User: Which surface does this minibinder cover on Stage II sporulation protein P from Oscillospiraceae?

Target: MVLAALTLVLLTVYGNLDTLVGWYQKFAGKNVAIGSQVFSGLSPSENRANRDDDEGTTILEKDESWTDFKSLLPPQTEPAAPADQQRPEGALPIETVNLSTKKGIPYKSGAINNKTEMSAEQVLSALSDDADFKIQLGASEPQVLVVHTHATESYENYDLGYYDPGAASRNEDNAQNMTRVGEALVAQLNAAGICAIQDKTQHDNPQYTGAYDRSRITVQEYLKKYPSIKVVIDVHRDAIQYSDGTRAKPTAQIEGKNAAQIMMIVGCNTSDNELPGYAKNLRFAADLQDVLETSFPDLTRPILFDYRFYNQDLTPANILIEVGGHANTLGEAVYSGELIGRGLAQYLKARAG

Starting binder: RELIFFHEEGDEMEDLIQRARFALKSGNRDAFFKLMAKLLAAIPDFRRHDHRHRRFDDDDDDSDADDIIRDALIDLGDLLIEFLS

The two are predicted to dock like this:
Amino acid sequence: MVLAALTLVLLTVYGNLDTLVGWYQKFAGKNVAIGSQVFSGLSPSENRANRDDDEGTTILEKDESWTDFKSLLPPQTEPAAPADQQRPEGALPIETVNLSTKKGIPYKSGAINNKTEMSAEQVLSALSDDADFKIQLGASEPQVLVVHTHATESYENYDLGYYDPGAASRNEDNAQNMTRVGEALVAQLNAAGICAIQDKTQHDNPQYTGAYDRSRITVQEYLKKYPSIKVVIDVHRDAIQYSDGTRAKPTAQIEGKNAAQIMMIVGCNTSDNELPGYAKNLRFAADLQDVLETSFPDLTRPILFDYRFYNQDLTPANILIEVGGHANTLGEAVYSGELIGRGLAQYLKARAG
Amino acid sequence: RELIFFHEEGDEMEDLIQRARFALKSGNRDAFFKLMAKLLAAIPDFRRHDHRHRRFDDDDDDSDADDIIRDALIDLGDLLIEFLS
Repeated sequence: MVLAALTLVLLTVYGNLDTLVGWYQKFAGKNVAIGSQVFSGLSPSENRANRDDDEGTTILEKDESWTDFKSLLPPQTEPAAPADQQRPEGALPIETVNLSTKKGIPYKSGAINNKTEMSAEQVLSALSDDADFKIQLGASEPQVLVVHTHATESYENYDLGYYDPGAASRNEDNAQNMTRVGEALVAQLNAAGICAIQDKTQHDNPQYTGAYDRSRITVQEYLKKYPSIKVVIDVHRDAIQYSDGTRAKPTAQIEGKNAAQIMMIVGCNTSDNELPGYAKNLRFAADLQDVLETSFPDLTRPILFDYRFYNQDLTPANILIEVGGHANTLGEAVYSGELIGRGLAQYLKARAG
Repeated sequence: RELIFFHEEGDEMEDLIQRARFALKSGNRDAFFKLMAKLLAAIPDFRRHDHRHRRFDDDDDDSDADDIIRDALIDLGDLLIEFLS
């Protein structure tokens, strides 16, 4: 016991990453084989269906036909690149893709990409458990909180069809990062008479690791101060890339503008009962997806329903939304934030008081 | 060619360490070791798939995945030391 603990401390301080990983794998092999989730071919993501919209168990290689859904026209609201914009040396391509596939368990106008061990019948049965809350329309107390566990996630500035692989995809300037998307979402809720607030804390700055522990504390402090909050949404973006380095921008044409396609993520409960309210979160996401897809066809990717925690135990409706990928433009993502806000307002008005 | 969703993979790693912490604090020894095994099994794919760009002017050979993995294993080590004492 003491010797094992000392060895681990020395490896943590002085060992390289490969040595540390090797030590843990040897230690885990001795201890886990008794209790038995064996390393049975390394439940790696490459043995799963693509995690965004697929029925298979492996990472599916997407062929070039995915690029057939390119936007016909640039949006009128996209900023024009500066006249002196230079293509950087080593620039790699960005491709427009359509990830609104409707693959999965169908529900109203949307679909659920089920990555859990639940059958389709069990998932549909879980949807009978309606979200158990009402909001107060016109109240001065906040009903919705938007947070950003990875607030510094950022987008392309211009729709150029290429990216600089040496450029950062994170930005500490809140005028140029994920907080702009949350801002647009919250503004739409408030304009519709639903009091909503946004937290702009950069939980991923200066340190990325532990961001979910820090954002959990932030949300808990808001809920203590504002017990009126019924909905918490953690707004992110993905990083979507082909294996050859080409980046993908999931895009829909809506109201004559390009919008970043969105995906809601709902965590499923396990035998550890960490998410006893998961079914209500799933019903909320599924009904919101129906509102959004009915009003804005092709905006939504299937809901990802998987064994994830994501602090989704904190309110009666508690979900994560991925707004496009890092190859989308900020303008496309901000427009999607607006669309989410418009759809959420419509959904929540039906649940007013 | 294969379409890869790097942000979700990084989130999976952080999710596993957070859940392992909860399992340990609740005394659920079996869940703790199962989650540790899942975290360790995800490492090879996460290291291979990482195309996430770091902040500007990263001067080491380590990827963002390597930094996330090291930090996660440090946190797990602290939990394991607590468990063993």

Reply: It covers the target's strand around A239 to Y242, an aromatic patch formed by Y208, Y212, F309 and Y310, and a hydrophobic N-terminal stretch. The binder's short strand pairs with that strand, its first helix crosses the patch, and its other helices reach the N-terminal stretch. All structures and outcomes here are computational predictions, not measurements. Each round is compared with the reference, the best design so far.

User: What happens with I4->L, F5->P, R19->Q and K34->R?

Reply: Computed binding goes down sharply, and the binder cannot be placed reliably. In the reference, binder F5 rests against target L99 and I240, and binder R19 forms a salt bridge with target E274. Proline may distort the strand, though its effect is not isolated.

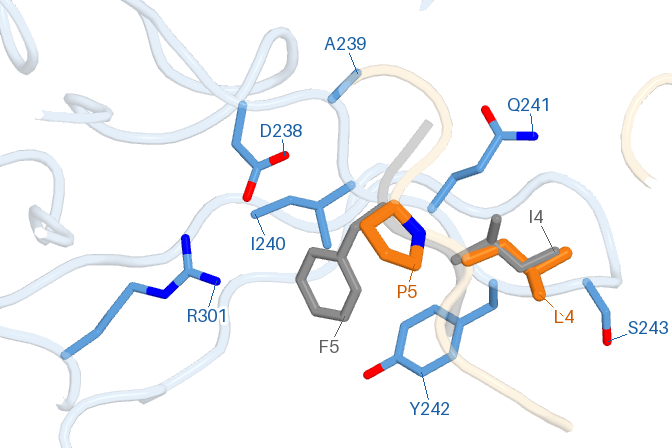
I4->L and F5->P near target D238 to S243, with old side chains gray, new ones orange and target residues blue. The close-ups each come from a single predicted structure, whose polar contacts are dashed; the text follows the consensus of the predictions, so the two can differ.

User: How about R54->K and A72->R?

Reply: Predicted binding is reduced, with no dependable pose. Binder loop residue R54 only grazes target A168, and A72 in the binder's third helix has no lasting partner, so the contacts don't explain the loss.

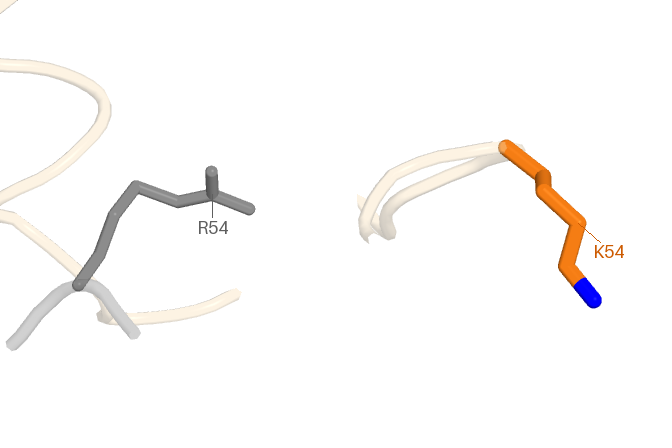
R54->K, with the variant overlaid on the earlier pose and no target residue close enough to draw.

User: And E8->D, A37->P, L40->R and D45->E?

Reply: This set underperforms in silico. Binder E8 sits near acidic target D238; D8 gains a salt bridge to target R308 but approaches acidic E322. In the binder's second helix, P37 loses target F39, while position 40 moves from target Y24 to V13 and Y14. Proline may disturb that helix.

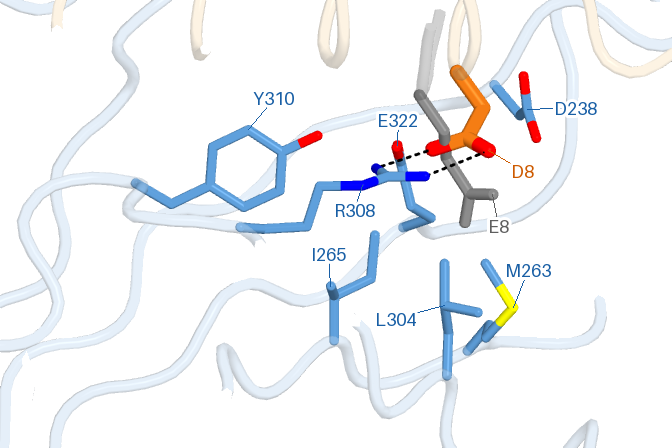
E8->D among target D238, R308, Y310 and E322.

User: What do E2->K and D64->E do?

Reply: Predicted binding is improved, making this the reference. Binder position 2 keeps its backbone pairing with target S243. In the third helix, binder D64 has no steady partner, whereas E64 forms a salt bridge with target R170. The longer reach plausibly helps, though either change could contribute.

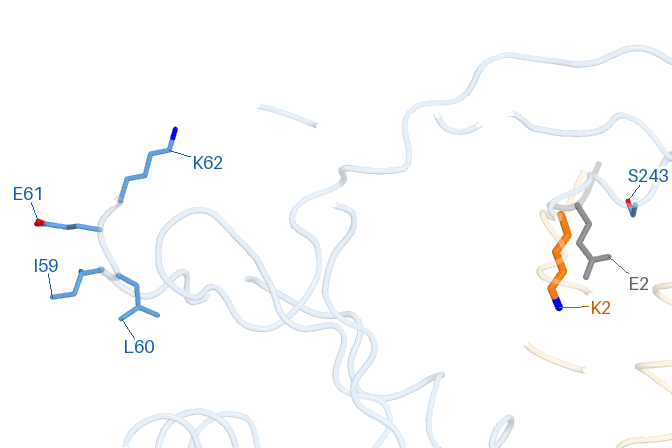
E2->K beside target S243 and I59 to K62.

User: What about F6->L, H7->S, E12->H and K34->R?

Reply: The variant is predicted to bind more tightly and becomes the reference. In the first helix, binder L6 keeps the backbone bond to target A239 and adds contact with Q241. Binder S7 retains hydrogen bonds to target R237 and D238 and adds one to the A239 backbone, suggesting a small polar residue fits. Binder H12 still touches target R308 but loses the salt bridge, and binder R34 just brushes target D272. The credit cannot be divided among them.

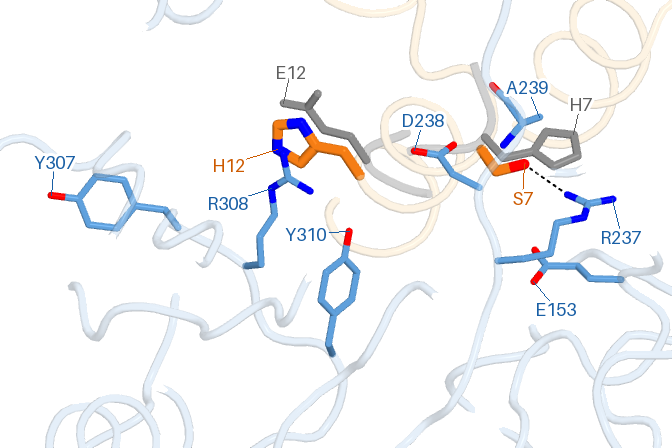
H7->S and E12->H near target R237, D238, A239 and R308.

User: How do F5->W, D11->F, P44->L and D45->N fare?

Reply: They are predicted to be strongly deleterious. Binder D11, in the first helix, hydrogen-bonds to target H150 and H236; phenylalanine touches them but cannot make those bonds, a possible cause. Binder W5 loses target L99 and D238, binder L44 loses target V21, and binder N45 picks up target L42.

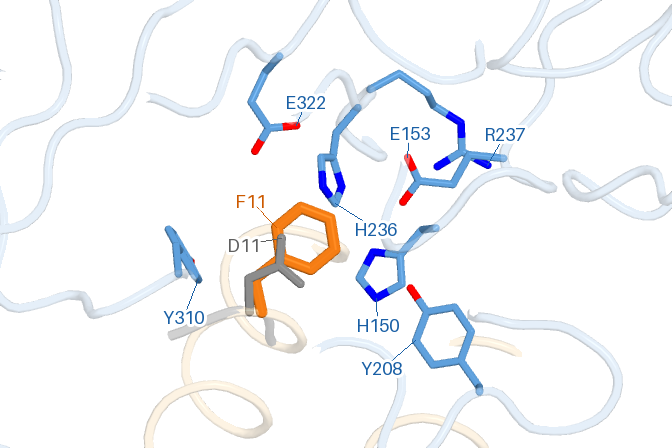
D11->F among target H150, H236, Y310 and E322.

User: And D15->M with Q18->Y?

Reply: Predicted binding is greatly reduced, and no reliable pose emerges. In the reference's first helix, D15 hydrogen-bonds to the backbone of target F309 and Y310, while binder Q18 bonds to target Y212, D213 and N311. Methionine and bulky tyrosine probably cannot reproduce this polar network.

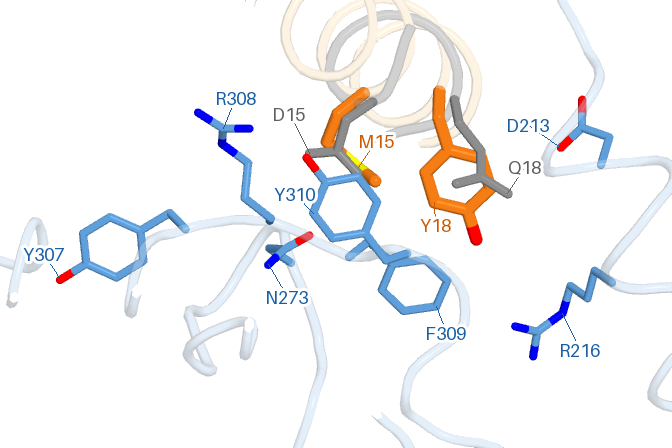
D15->M and Q18->Y near target D213, F309 and Y310.

User: What comes of F5->M and R34->P?

Reply: Predicted binding is essentially unchanged, so the reference stays, although the variant sits differently. Binder M5 keeps target I240 but loses L99 and D238, suggesting that a flexible hydrophobic residue can serve here. Binder P34 gives up only glancing contact with target S271 and D272.

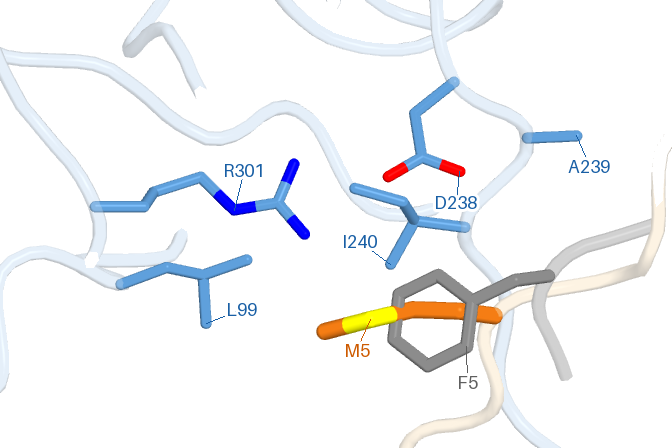
F5->M beside target L99, D238 and I240.

User: What about E14->D and L35->R?

Reply: Computed binding goes up, and both are carried forward. Binder E14 hydrogen-bonds to target H150; the shorter D14 instead bonds to the backbone of target G210, A211 and Y212. That is the start of a helix, where exposed amides typically suit aspartate. In the second helix, binder L35 merely touches target D272, whereas R35 forms salt bridges with target D272 and E274. Either could explain the gain.

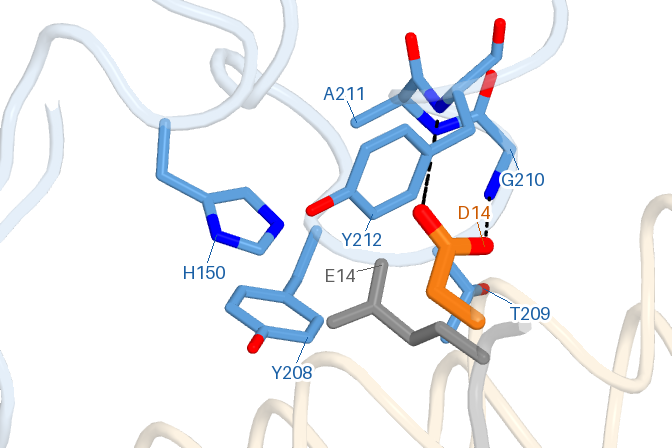
E14->D beside target T209, G210, A211 and Y212.

User: And K2->F, D15->F, R35->N and I68->W?

Reply: This variant is predicted to bind far more weakly, and its placement is uncertain. It removes binder D15, which bonds to the target backbone, and binder R35, which pairs with target acids; both are plausible losses. Binder positions 2 and 68, next to target S243 and Y208 respectively, also become bulkier.

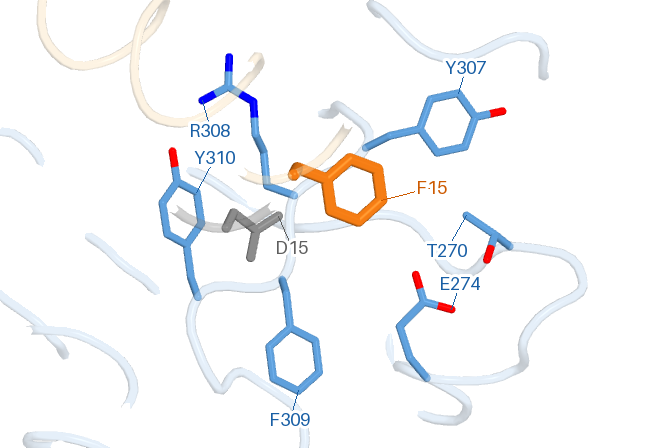
D15->F near target R308, F309 and Y310.

User: How do I4->Y and D71->E compare?

Reply: The pair outperforms the reference in silico and is kept. Binder Y4 preserves isoleucine's backbone pairing with target Q241 and contact with S243. In the third helix, binder E71 keeps aspartate's contacts with target Q207 and T209, now also lies against Y208, and bonds to the backbone of both Y208 and T209. Extra length may suit this loop, though the whole pose also shifts.

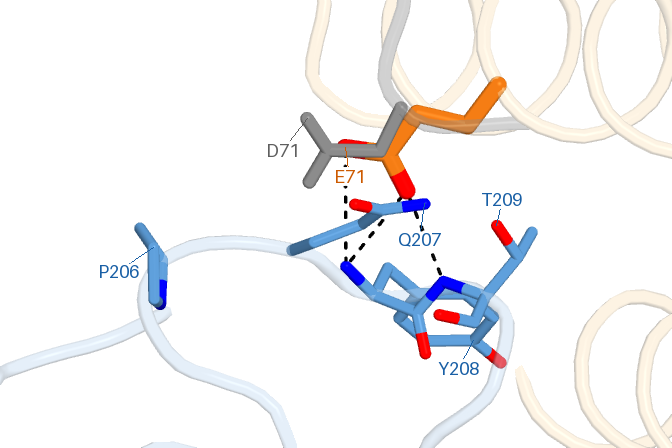
D71->E against target P206 to T209.

User: What happens with E8->D and R19->Q together?

Reply: Computed binding goes down steeply, and the binder sits differently. Binder D8 leaves target D238 for H150 and acidic E153. Binder Q19 loses the salt bridge to target E274 and contact with F309, meeting A168 instead. Both changes appear in earlier losing rounds, but neither is tested alone.

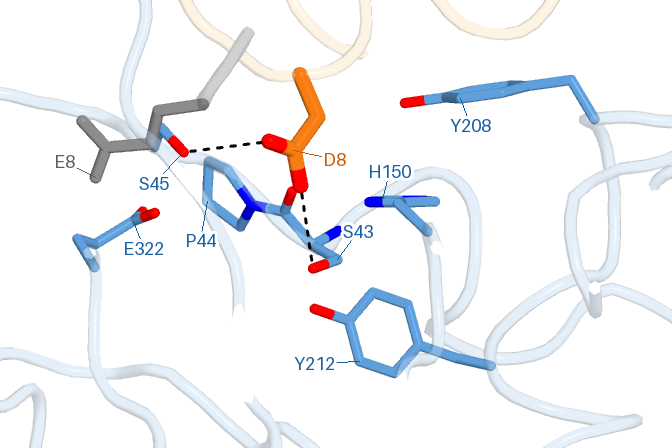
E8->D near target H150, Y208 and Y212.

User: And K2->Y with F5->Y?

Reply: They are predicted to be neutral and are not kept. Binder position 2 holds target S243 through its backbone, which may explain its tolerance. Binder Y5 loses target L99 but still lies against D238 and I240.

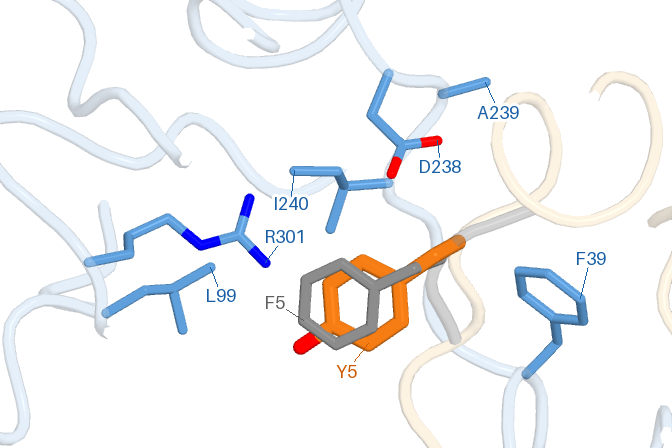
F5->Y beside target L99, D238 and I240.

User: What do G10->A and A37->G do?

Reply: Computed binding stays about level, and the reference stands. Binder A10 turns a faint contact with target Y208 into a fuller one, while binder G37 loses target F39. These effects may be small or may cancel.

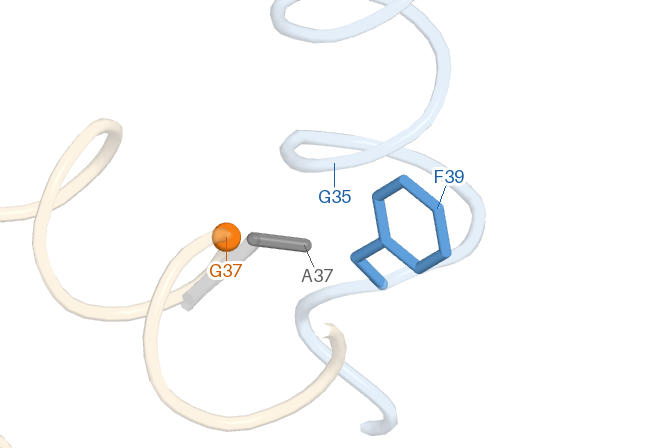
A37->G near target G35 and F39.

User: How about D66->M and R70->M?

Reply: The design is predicted to bind more weakly. These positions in the binder's third helix have no steady target partner before or after, so their contacts offer no explanation.

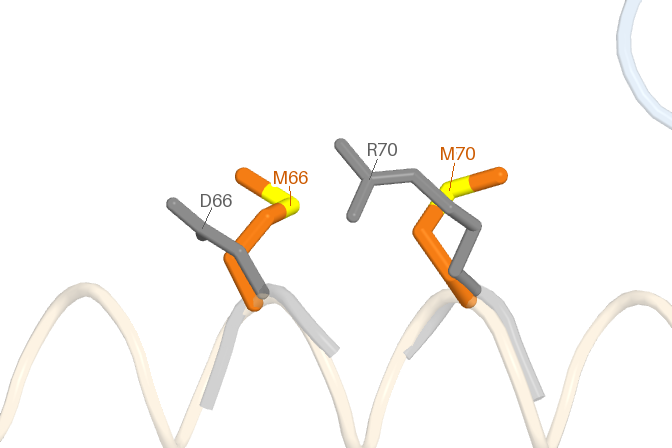
R70->M and D66->M, with the old binder overlaid on the new pose and no target residue close enough to draw.

User: And L6->A, D11->T, L73->M and I81->P?

Reply: The set underperforms badly in silico. Binder A6 keeps its backbone pairing but loses target Q241. Binder T11 still bonds to target Y212 but lacks aspartate's bond to H150. Binder M73 and P81 lose slight contacts near the target's N-terminus, and proline may disrupt the third helix. Position 11 is a suspect, but is not isolated.

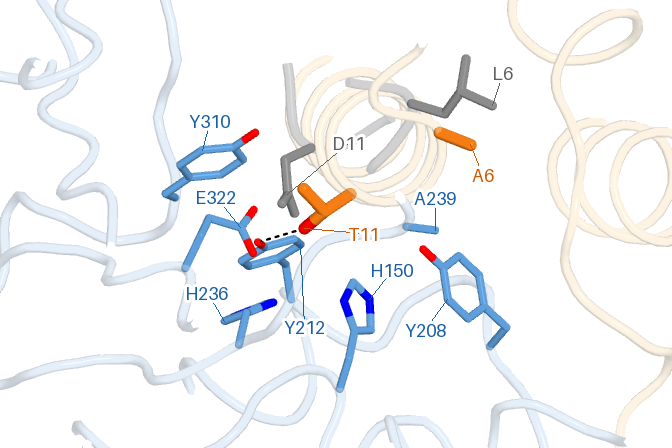
D11->T and L6->A near target H150, Y212, A239 and Y310.

User: Which design is best overall?

Reply: The one combining E2->K, I4->Y, F6->L, H7->S, E12->H, E14->D, K34->R, L35->R, D64->E and D71->E. Its predicted binding is far better than the start's, with a confidently modelled interface.

Sequence: RKLYFLSEEGDHMDDLIQRARFALKSGNRDAFFRRMAKLLAAIPDFRRHDHRHRRFDDDDDDSEADDIIREALIDLGDLLIEFLS

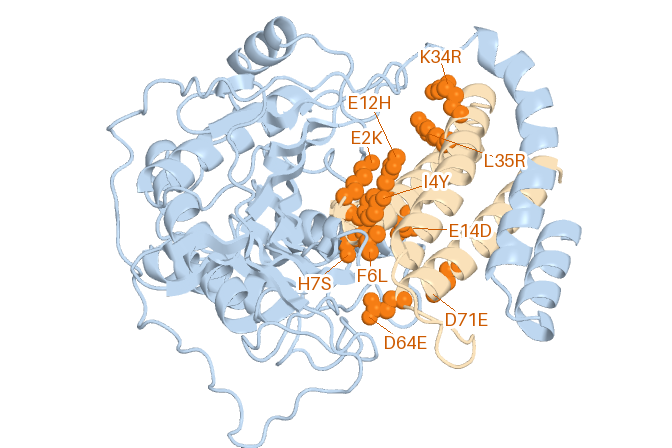
The final complex, with the target pale blue, the binder pale orange and side chains that differ from the start as orange spheres.

User: What does this target want from a binder?

Reply: The predictions favor backbone pairing from binder positions 2, 4 and 6 to target S243, Q241 and A239, with phenylalanine, tyrosine or methionine at binder position 5 against target I240.

They also favor a polar face on the first helix: binder S7 near target R237, binder D11 at target H150, binder D14 and D15 on the target backbone, and binder Q18 at target Y212 and N311. Binder arginines at 19, 34 and 35 complement target D272 and E274, while binder glutamates at 64 and 71 reach target R170 and the Q207 to T209 loop.

They disfavor sets that replace binder D11 or D15, pair E8->D with R19->Q, or put proline in the strand. Because every round combines changes, these preferences for individual positions remain inferences.